Mutating a minibinder against a DUF3368 protein

The target is a DUF3368 domain-containing protein from Pseudomonadota; the sequence used here may be just one domain of it.

Target sequence: MADAGPLIALARLEQLALPAKLFRVMVTSTVLAECEVKPDCDEGLAIRNAVDRRLFRLIDAPDIDCAWGIDAGEASAIAVALEVGGGVLIDDKAGRAVASRLGCPLLGTVGVLVLGKRKGLVAEVRPLLDRLRQSGYFLGDALVVDALRLAGE

Its binding site combines β-strands, nearby loops and a largely hydrophobic helical surface bordered by charged side chains. The binder is a 64-residue miniprotein.

Starting binder sequence: MVFEIKDSESLLNFLYFQLEKKIEKSGKNEKSRKKALKAFEVAESYLNGGDKKEVLRLFFRRFF

The two are predicted to dock like this:
Amino acid sequence: MADAGPLIALARLEQLALPAKLFRVMVTSTVLAECEVKPDCDEGLAIRNAVDRRLFRLIDAPDIDCAWGIDAGEASAIAVALEVGGGVLIDDKAGRAVASRLGCPLLGTVGVLVLGKRKGLVAEVRPLLDRLRQSGYFLGDALVVDALRLAGE
Amino acid sequence: MVFEIKDSESLLNFLYFQLEKKIEKSGKNEKSRKKALKAFEVAESYLNGGDKKEVLRLFFRRFF
């Protein structure tokens, strides 16, 4: 699922605490449900544990009949972000396009890693990107090149 | 996932990062460079007297 993707990616990297060190983080009930039905049970458990430990604040999904034509988890995240004046962490192209069109601040998984390095919370971004790609998480070549340049690697 | 900026320093760091990304994608385009500098000036103006959430929203509506 598209908005569950960044949570899955960060779980695979054992970096679920990273976004909470950079931001106040909320997860909608819709996004959490999507993470828990994924075939990769280990990542879903890690995400549930993060919520249980209050690393992420769980928020009831708004009751919206979204016509944005994107994943329900992404729609719920964008709706909450617009309401609270925050941004969304989305990697999926369709979800990012909707967030951008609405003027909603936007960040991807790779952006979280680069910001983490700039704050001294991550030593090197390259090994983390390599691990993501090896796990089957799609990262385009241009995105990786840009990320490493912004990270000074 | 939904994120909120914690404080003014974190907001500046986040906005600076977004500007660097935009400048990098712009290459040598002087119009894009001017737009990025204007975005930073607007963000700083609002931080000195504004709401962090409003600064973030306006930054992205006006410059991205």

The binder's N-terminal strand makes backbone hydrogen bonds with target Arg24, Met26, Gly87 and Leu89. Its first helix lies across the target surface running from Leu107 to Leu150, and its third helix faces the target loops around Gly85 and Pro105. All complexes described here are computed, and the binding outcomes are predictions drawn from them, not measurements. Each round mutates the baseline, the best binder so far.

Round 1. F17Y likely favors complex formation. In the binder's first helix, Phe17 rests against target Gly111, Val114, Leu115 and Arg118. Tyr17 keeps the first three, gives up Arg118 and reaches Leu107 and Leu150. The ring probably sits more fully in this hydrophobic patch, where the glycine leaves room for it; no hydrogen bond to the target appears for the hydroxyl. F17Y enters the baseline.

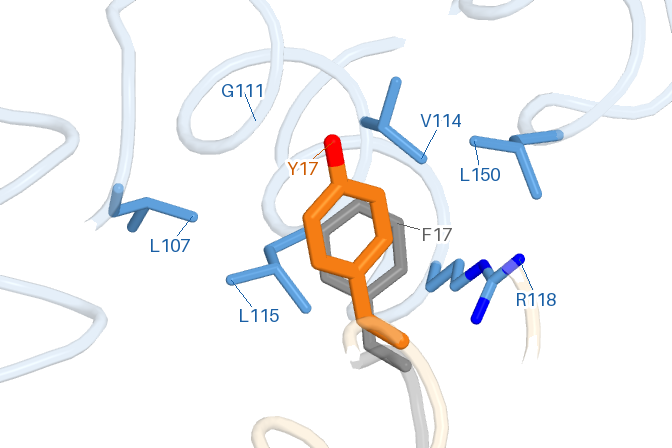
F17Y, with the old side chain in gray, the new one in orange and target Leu107, Gly111, Val114, Leu115, Arg118 and Leu150 in blue. Only one of the repeated predictions is pictured each time, with dashes for its possible hydrogen bonds; a bond that most other predictions lack is treated as absent in the text.

Round 2. The model estimates that K6S+E24L+R57A leaves binding about the same. Binder Ser6 loses the lysine's hydrogen bonds to the backbone of target Ala20 and Lys21, and Ala57 loses the arginine's bond to target Ala81. Binder Leu24 exchanges a salt bridge with target Arg149 for packing against Asp146, Arg149 and Leu150. Gains and losses may cancel, or each may matter little. The baseline stays.

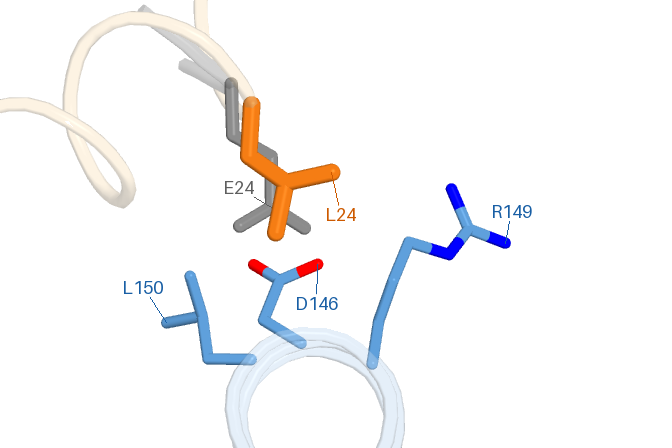
E24L beside target Asp146, Arg149 and Leu150.

Round 3. Carrying E20A+E24R, the binder is predicted to bind much as the baseline does. Binder Ala20 gives up the salt bridge to target Arg118. Binder Glu24 pairs with target Arg149 but lies close to Asp146, and Arg24 simply reverses this, pairing with the aspartate while approaching the arginine. Either charge meets both attraction and repulsion, which may be why the swap brings no evident gain. Neither mutation is kept.

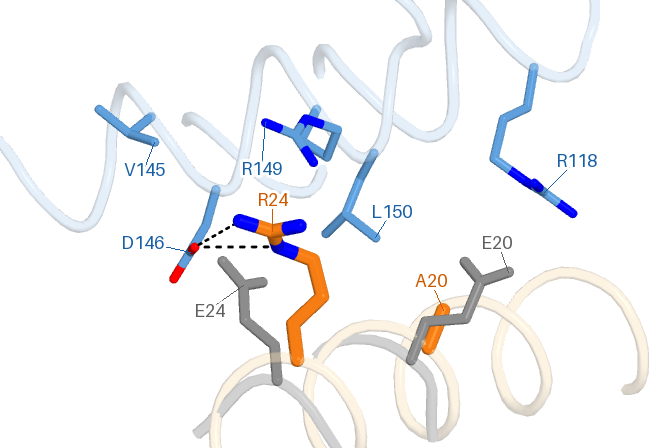
E20A+E24R with target Arg118, Asp146, Arg149 and Leu150.

Round 4. What Y16I+Y17D produces is far weaker predicted binding, and the model can no longer place the binder reliably. Binder Tyr16 only grazes target Arg118, whereas Tyr17 covers the patch around target Val114 and Leu115. Replacing that ring with a short, charged side chain is the likelier cause, although the two mutations are not separated. Both are discarded.

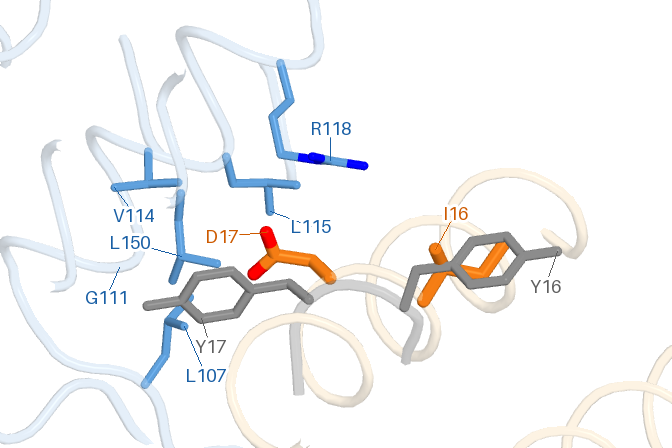
Y16I+Y17D near target Leu107, Val114, Leu115, Arg118 and Leu150.

Round 5. E4F+F14I+Y17W likely disfavors complex formation severely, leaving no trustworthy docked structure. In the baseline, binder Glu4 forms a salt bridge with target Arg24, Phe14 lies against target Phe23 and Leu107, and Tyr17 fills the neighboring patch. Lost charge pairing, a smaller side chain at 14 or an oversized ring at 17 could each contribute. The baseline stands.

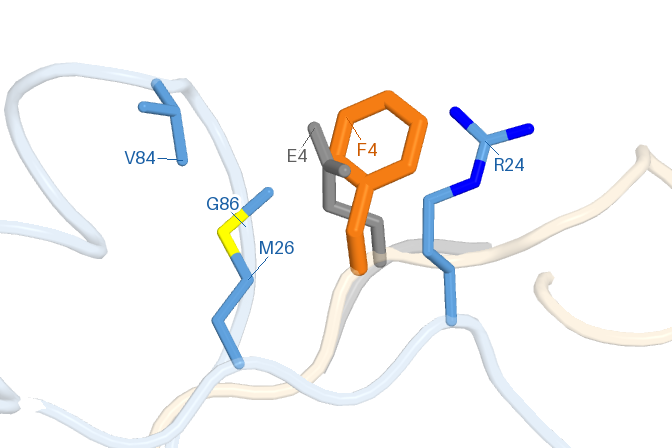
E4F beside target Arg24, Met26, Val84 and Gly86.

Round 6. By the model's estimate, K53F diminishes binding. From the binder's third helix, Lys53 touches target Val84 and Gly85 and donates a hydrogen bond to the Val84 backbone. Phe53 keeps the packing but cannot make the bond. A rigid, nonpolar ring seems poorly suited to the exposed backbone here, and it is not retained.

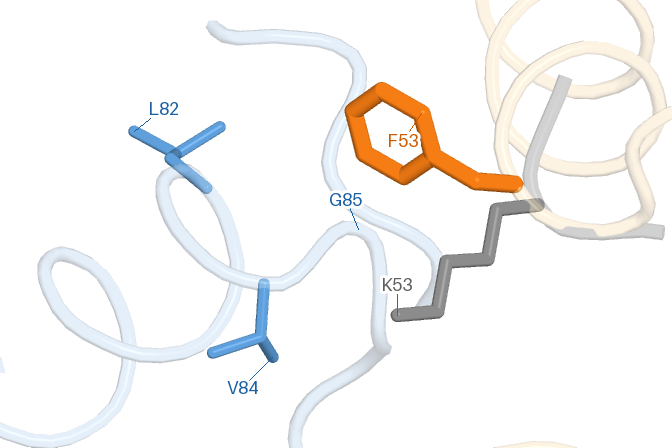
K53F near target Leu82, Val84 and Gly85.

Round 7. With E4D+F14S, the binder is expected to be badly impaired, and its position on the target becomes uncertain. Binder Asp4 retains the charge but has less reach toward target Arg24 and Met26. Binder Ser14 removes the ring that covers target Phe23 and Leu107. As in round 5, positions 4 and 14 change together, so the cost cannot be divided between them. The pair is dropped.

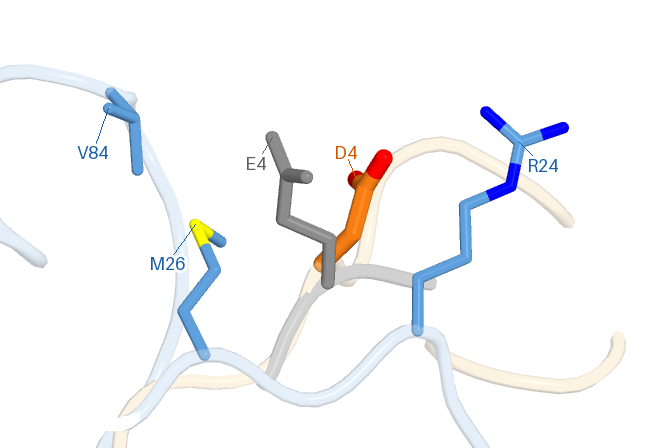
E4D beside target Arg24, Met26 and Val84.

Round 8. F3Q on its own produces much weaker predicted binding, with no convincing model of the complex. Binder Phe3 projects from the N-terminal strand into a site formed by target Phe23, Gly87, Val88 and Leu107, while its backbone pairs with Gly87. Glutamine could still make that backbone bond, so the loss probably comes from putting a polar amide where a hydrophobic anchor is needed. Phe3 stays.

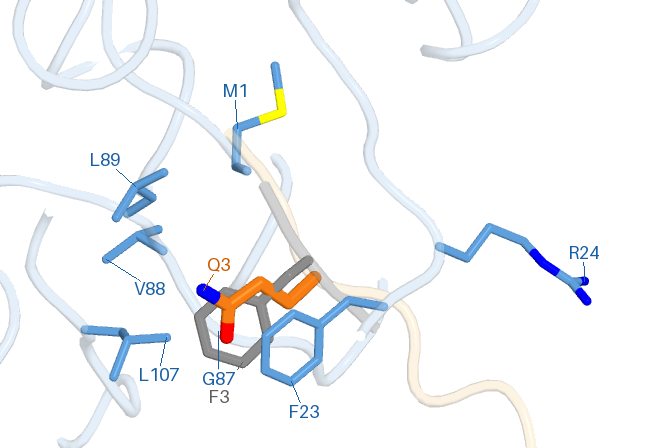
F3Q among target Phe23, Gly87, Val88, Leu89 and Leu107.

Round 9. E24L+F60W likely favors complex formation. In the binder's third helix, Phe60 touches only target Pro105, while the broader Trp60 ring spreads over Gly103, Cys104 and Pro105. Binder Leu24 again packs against target Asp146, Arg149 and Leu150, without bringing a charge of its own. The neutral result with E24L in round 2 hints that the tryptophan matters more, but neither mutation is tested alone. Both join the baseline.

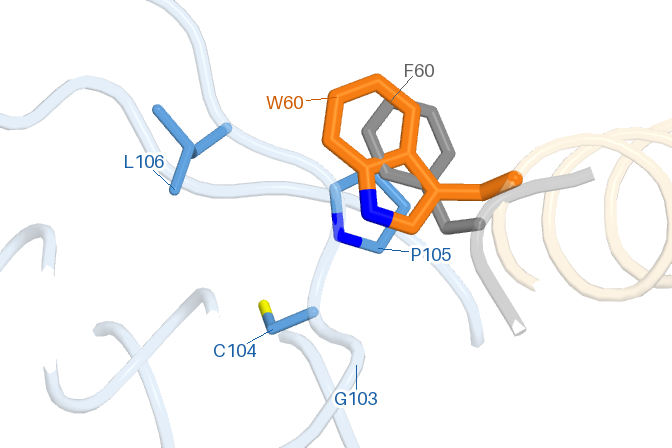
F60W against target Gly103, Cys104, Pro105 and Leu106.

Round 10. The model estimates that R57A makes no real difference to binding. In this baseline, binder Arg57 in the third helix has no persistent contact with the target, and neither does alanine. The backbone hydrogen bond it makes in an earlier model therefore looks dispensable. With nothing gained, the arginine remains.

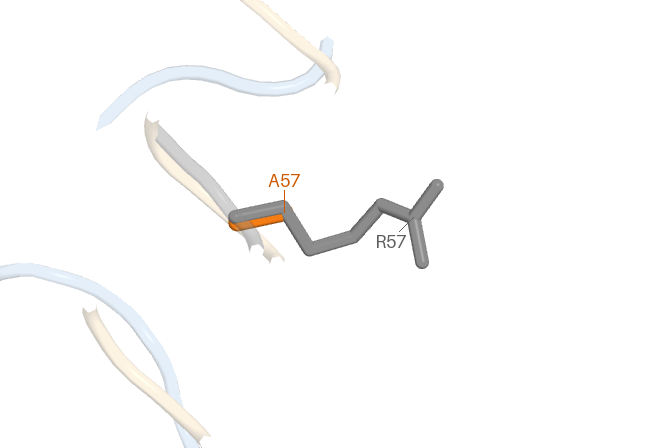
R57A, with no target residue close enough to be drawn.

Round 11. Carrying E4Q+G49K+K53S, the binder is predicted to improve on the baseline. Binder Gln4 loses the salt bridge to target Arg24 but preserves the strand pairing and adds a hydrogen bond to the Val84 backbone. Binder Ser53 bonds to the backbone of target Gly85, where the lysine bonds to Val84. Loop position 49 of the binder stays clear of the target with either residue. Neutral polar groups may suit this stretch of target backbone, though no single mutation can be credited. All three are carried forward.

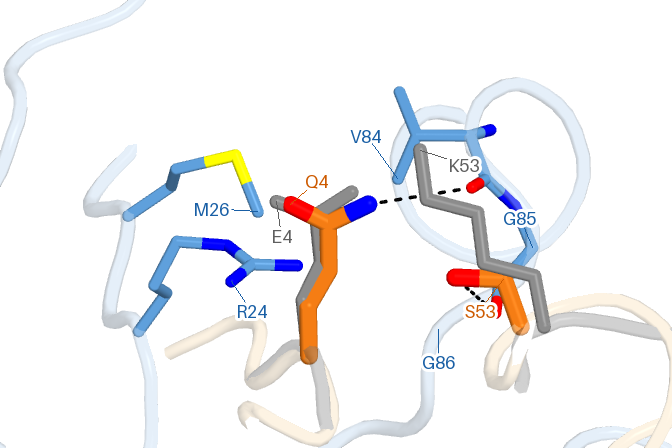
E4Q+K53S with target Arg24, Met26, Val84, Gly85 and Gly86.

Round 12. What S53Q+L56Y yields is weaker predicted binding. Binder Gln53 loses the serine's hydrogen bond and hardly reaches target Gly85. One helical turn away, Tyr56 keeps the leucine's contact with target Pro105, adds Gly86 and bonds to the Gly87 backbone. However, binder Phe14 loses touch with target Leu107, suggesting that the added bulk disturbs packing elsewhere. The baseline is unchanged.

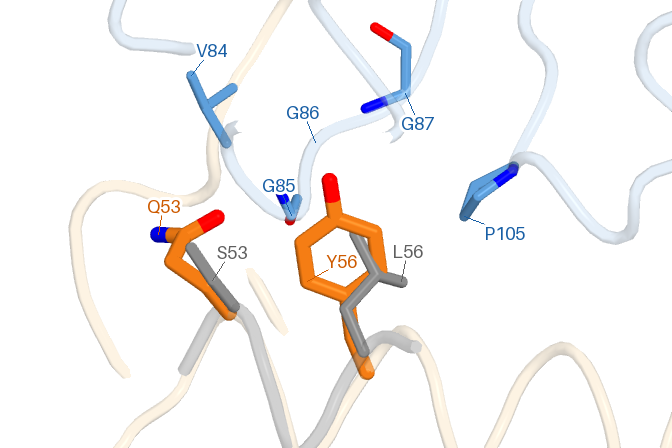
S53Q+L56Y near target Val84, Gly85, Gly86, Gly87 and Pro105.

Round 13. K6P+S53N likely favors complex formation. Just after the binder's strand, Pro6 retains contact with target Phe23 but loses Leu22 and the lysine's hydrogen bonds. Binder Asn53 trades the serine's bond for packing on both target Gly85 and Gly86, and binder Gln4 now bonds to the Gly85 backbone. The binder also loses a salt bridge from Glu9 to target Lys119. Proline may stiffen the loop and asparagine may fit the glycines better, but the contacts do not settle it. Both mutations are adopted.

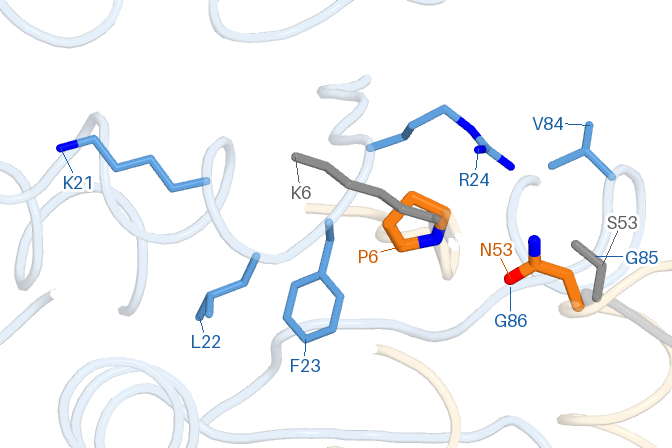
K6P+S53N with target Lys21, Leu22, Phe23, Val84, Gly85 and Gly86.

Round 14. The model estimates that F14Y diminishes binding. Binder Tyr14 gains a hydrogen bond to the backbone of target Leu106 and still touches Leu107, but it loses the phenylalanine's contact with target Phe23. Binder Asn53 also slips off target Gly86. Accommodating the hydroxyl apparently shifts the ring, at a cost the new bond does not repay. Phe14 is retained.

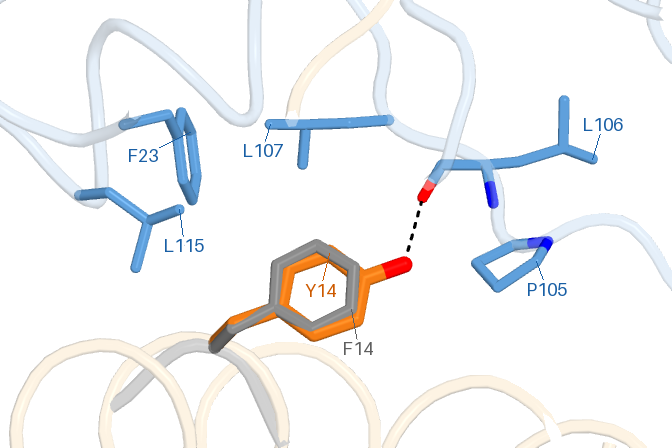
F14Y among target Phe23, Pro105, Leu106, Leu107 and Leu115.

Round 15. With L56Y alone, the binder is predicted to bind far less well than the baseline. Binder Tyr56 touches only target Pro105, just as leucine does. Meanwhile, binder Gln4 and Ile5 lose hydrogen bonds to target Gly85 and Arg24, and Phe14 separates from target Leu107, as in round 12. The larger ring probably unsettles the binder's seating on the target, so Leu56 stays.

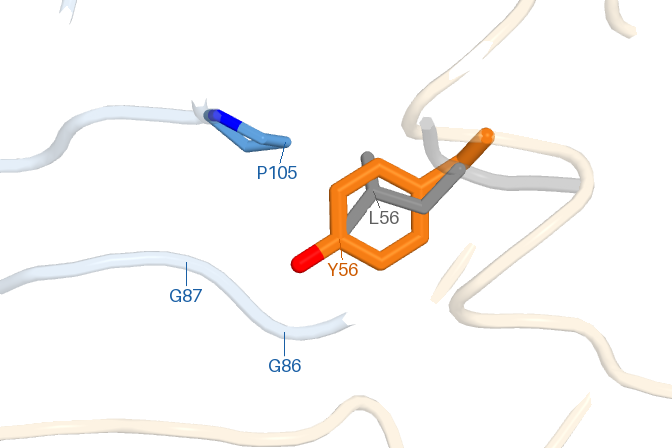
L56Y beside target Gly86, Gly87 and Pro105.

Round 16. S8A+F14Y+N53S produces a steep drop in predicted binding. Binder position 8 makes no lasting target contact before or after. Tyr14 again exchanges packing on target Phe23 for a bond to Leu106, while Ser53 regains its bond to target Gly85 but leaves Gly86. Binder Gln4 and Ile5 lose the same bonds as in round 15. The drop exceeds that for F14Y alone, so one or both of the other mutations probably add to it. None is kept.

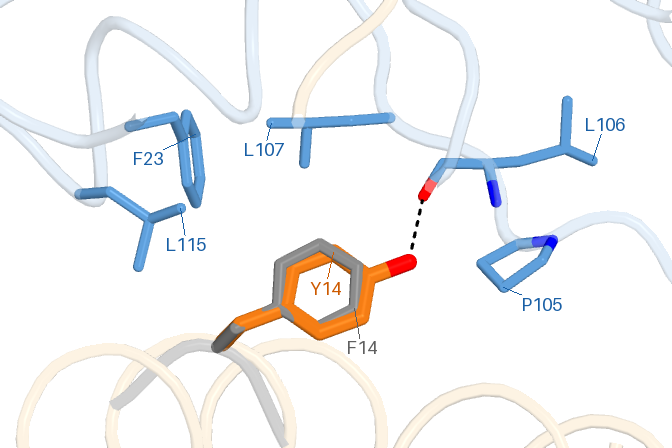
F14Y with target Phe23, Pro105, Leu106, Leu107 and Leu115.

Round 17. F14Y+K21L likely disfavors complex formation. In the binder's first helix, Leu21 keeps the lysine's contact with target Leu150 and removes a positive charge from near target Arg96. Tyr14, however, once more loses target Phe23, and binder Arg57 loses a hydrogen bond to target Leu82. Any electrostatic relief seems too small to offset the tyrosine, and the baseline holds.

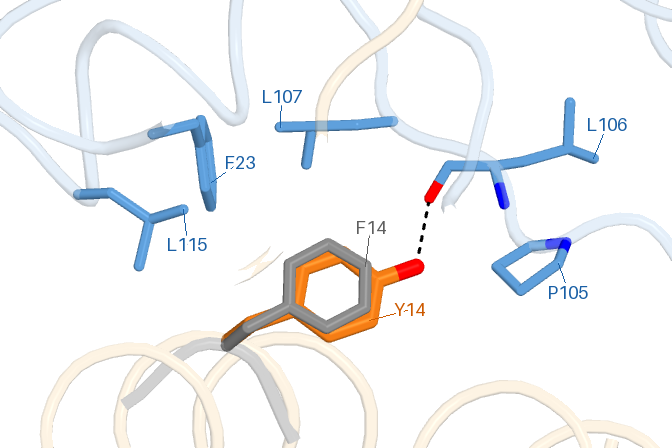
F14Y near target Phe23, Leu106, Leu107 and Leu115.

The best design overall comes from round 13. It differs from the start by E4Q+K6P+F17Y+E24L+G49K+K53N+F60W and is predicted to bind far better, with a confidently modeled interface.

Final binder sequence: MVFQIPDSESLLNFLYYQLEKKILKSGKNEKSRKKALKAFEVAESYLNKGDKNEVLRLFWRRFF

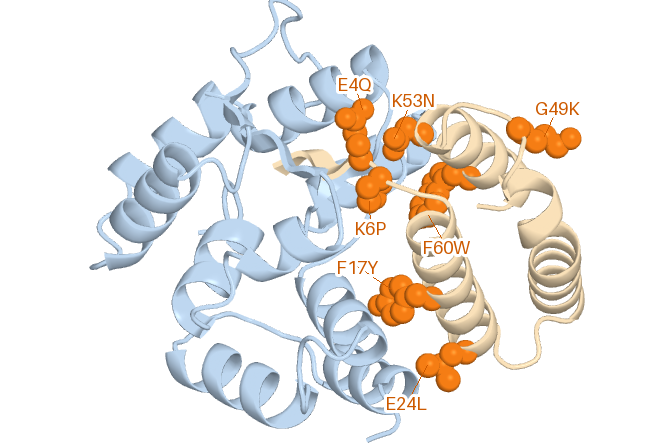
The final complex, with the target in pale blue, the binder in pale orange and side chains that differ from the start as orange spheres.

Against this target, the predictions favor a paired N-terminal strand backed by well-fitted hydrophobic side chains. Binder Met1 and Val2, never varied, pack near target Leu89 and Met26. Binder Phe3 and Phe14 share target Phe23 and Leu107, and phenylalanine is favored at both. At binder position 17, tyrosine suits the patch around target Gly111, Val114 and Leu115.

Around that core, the favored binder residues, all introduced in combinations, are a broad tryptophan at 60 over target Pro105, leucine at 24 beside target Asp146 and Arg149, proline in the loop at 6, and the neutral amides Gln4 and Asn53 against the target's Val84 to Gly86 stretch. Binder position 57 appears to matter little.

The predictions argue against glutamine at binder position 3, tyrosine at 14 and aromatic rings at 53 or 56. With less certainty, they also disfavor shrinking residue 14 or putting a charge at 17. Above all, they give little reward for an extra hydrogen bond that comes at the expense of packing on target Phe23 and Leu107.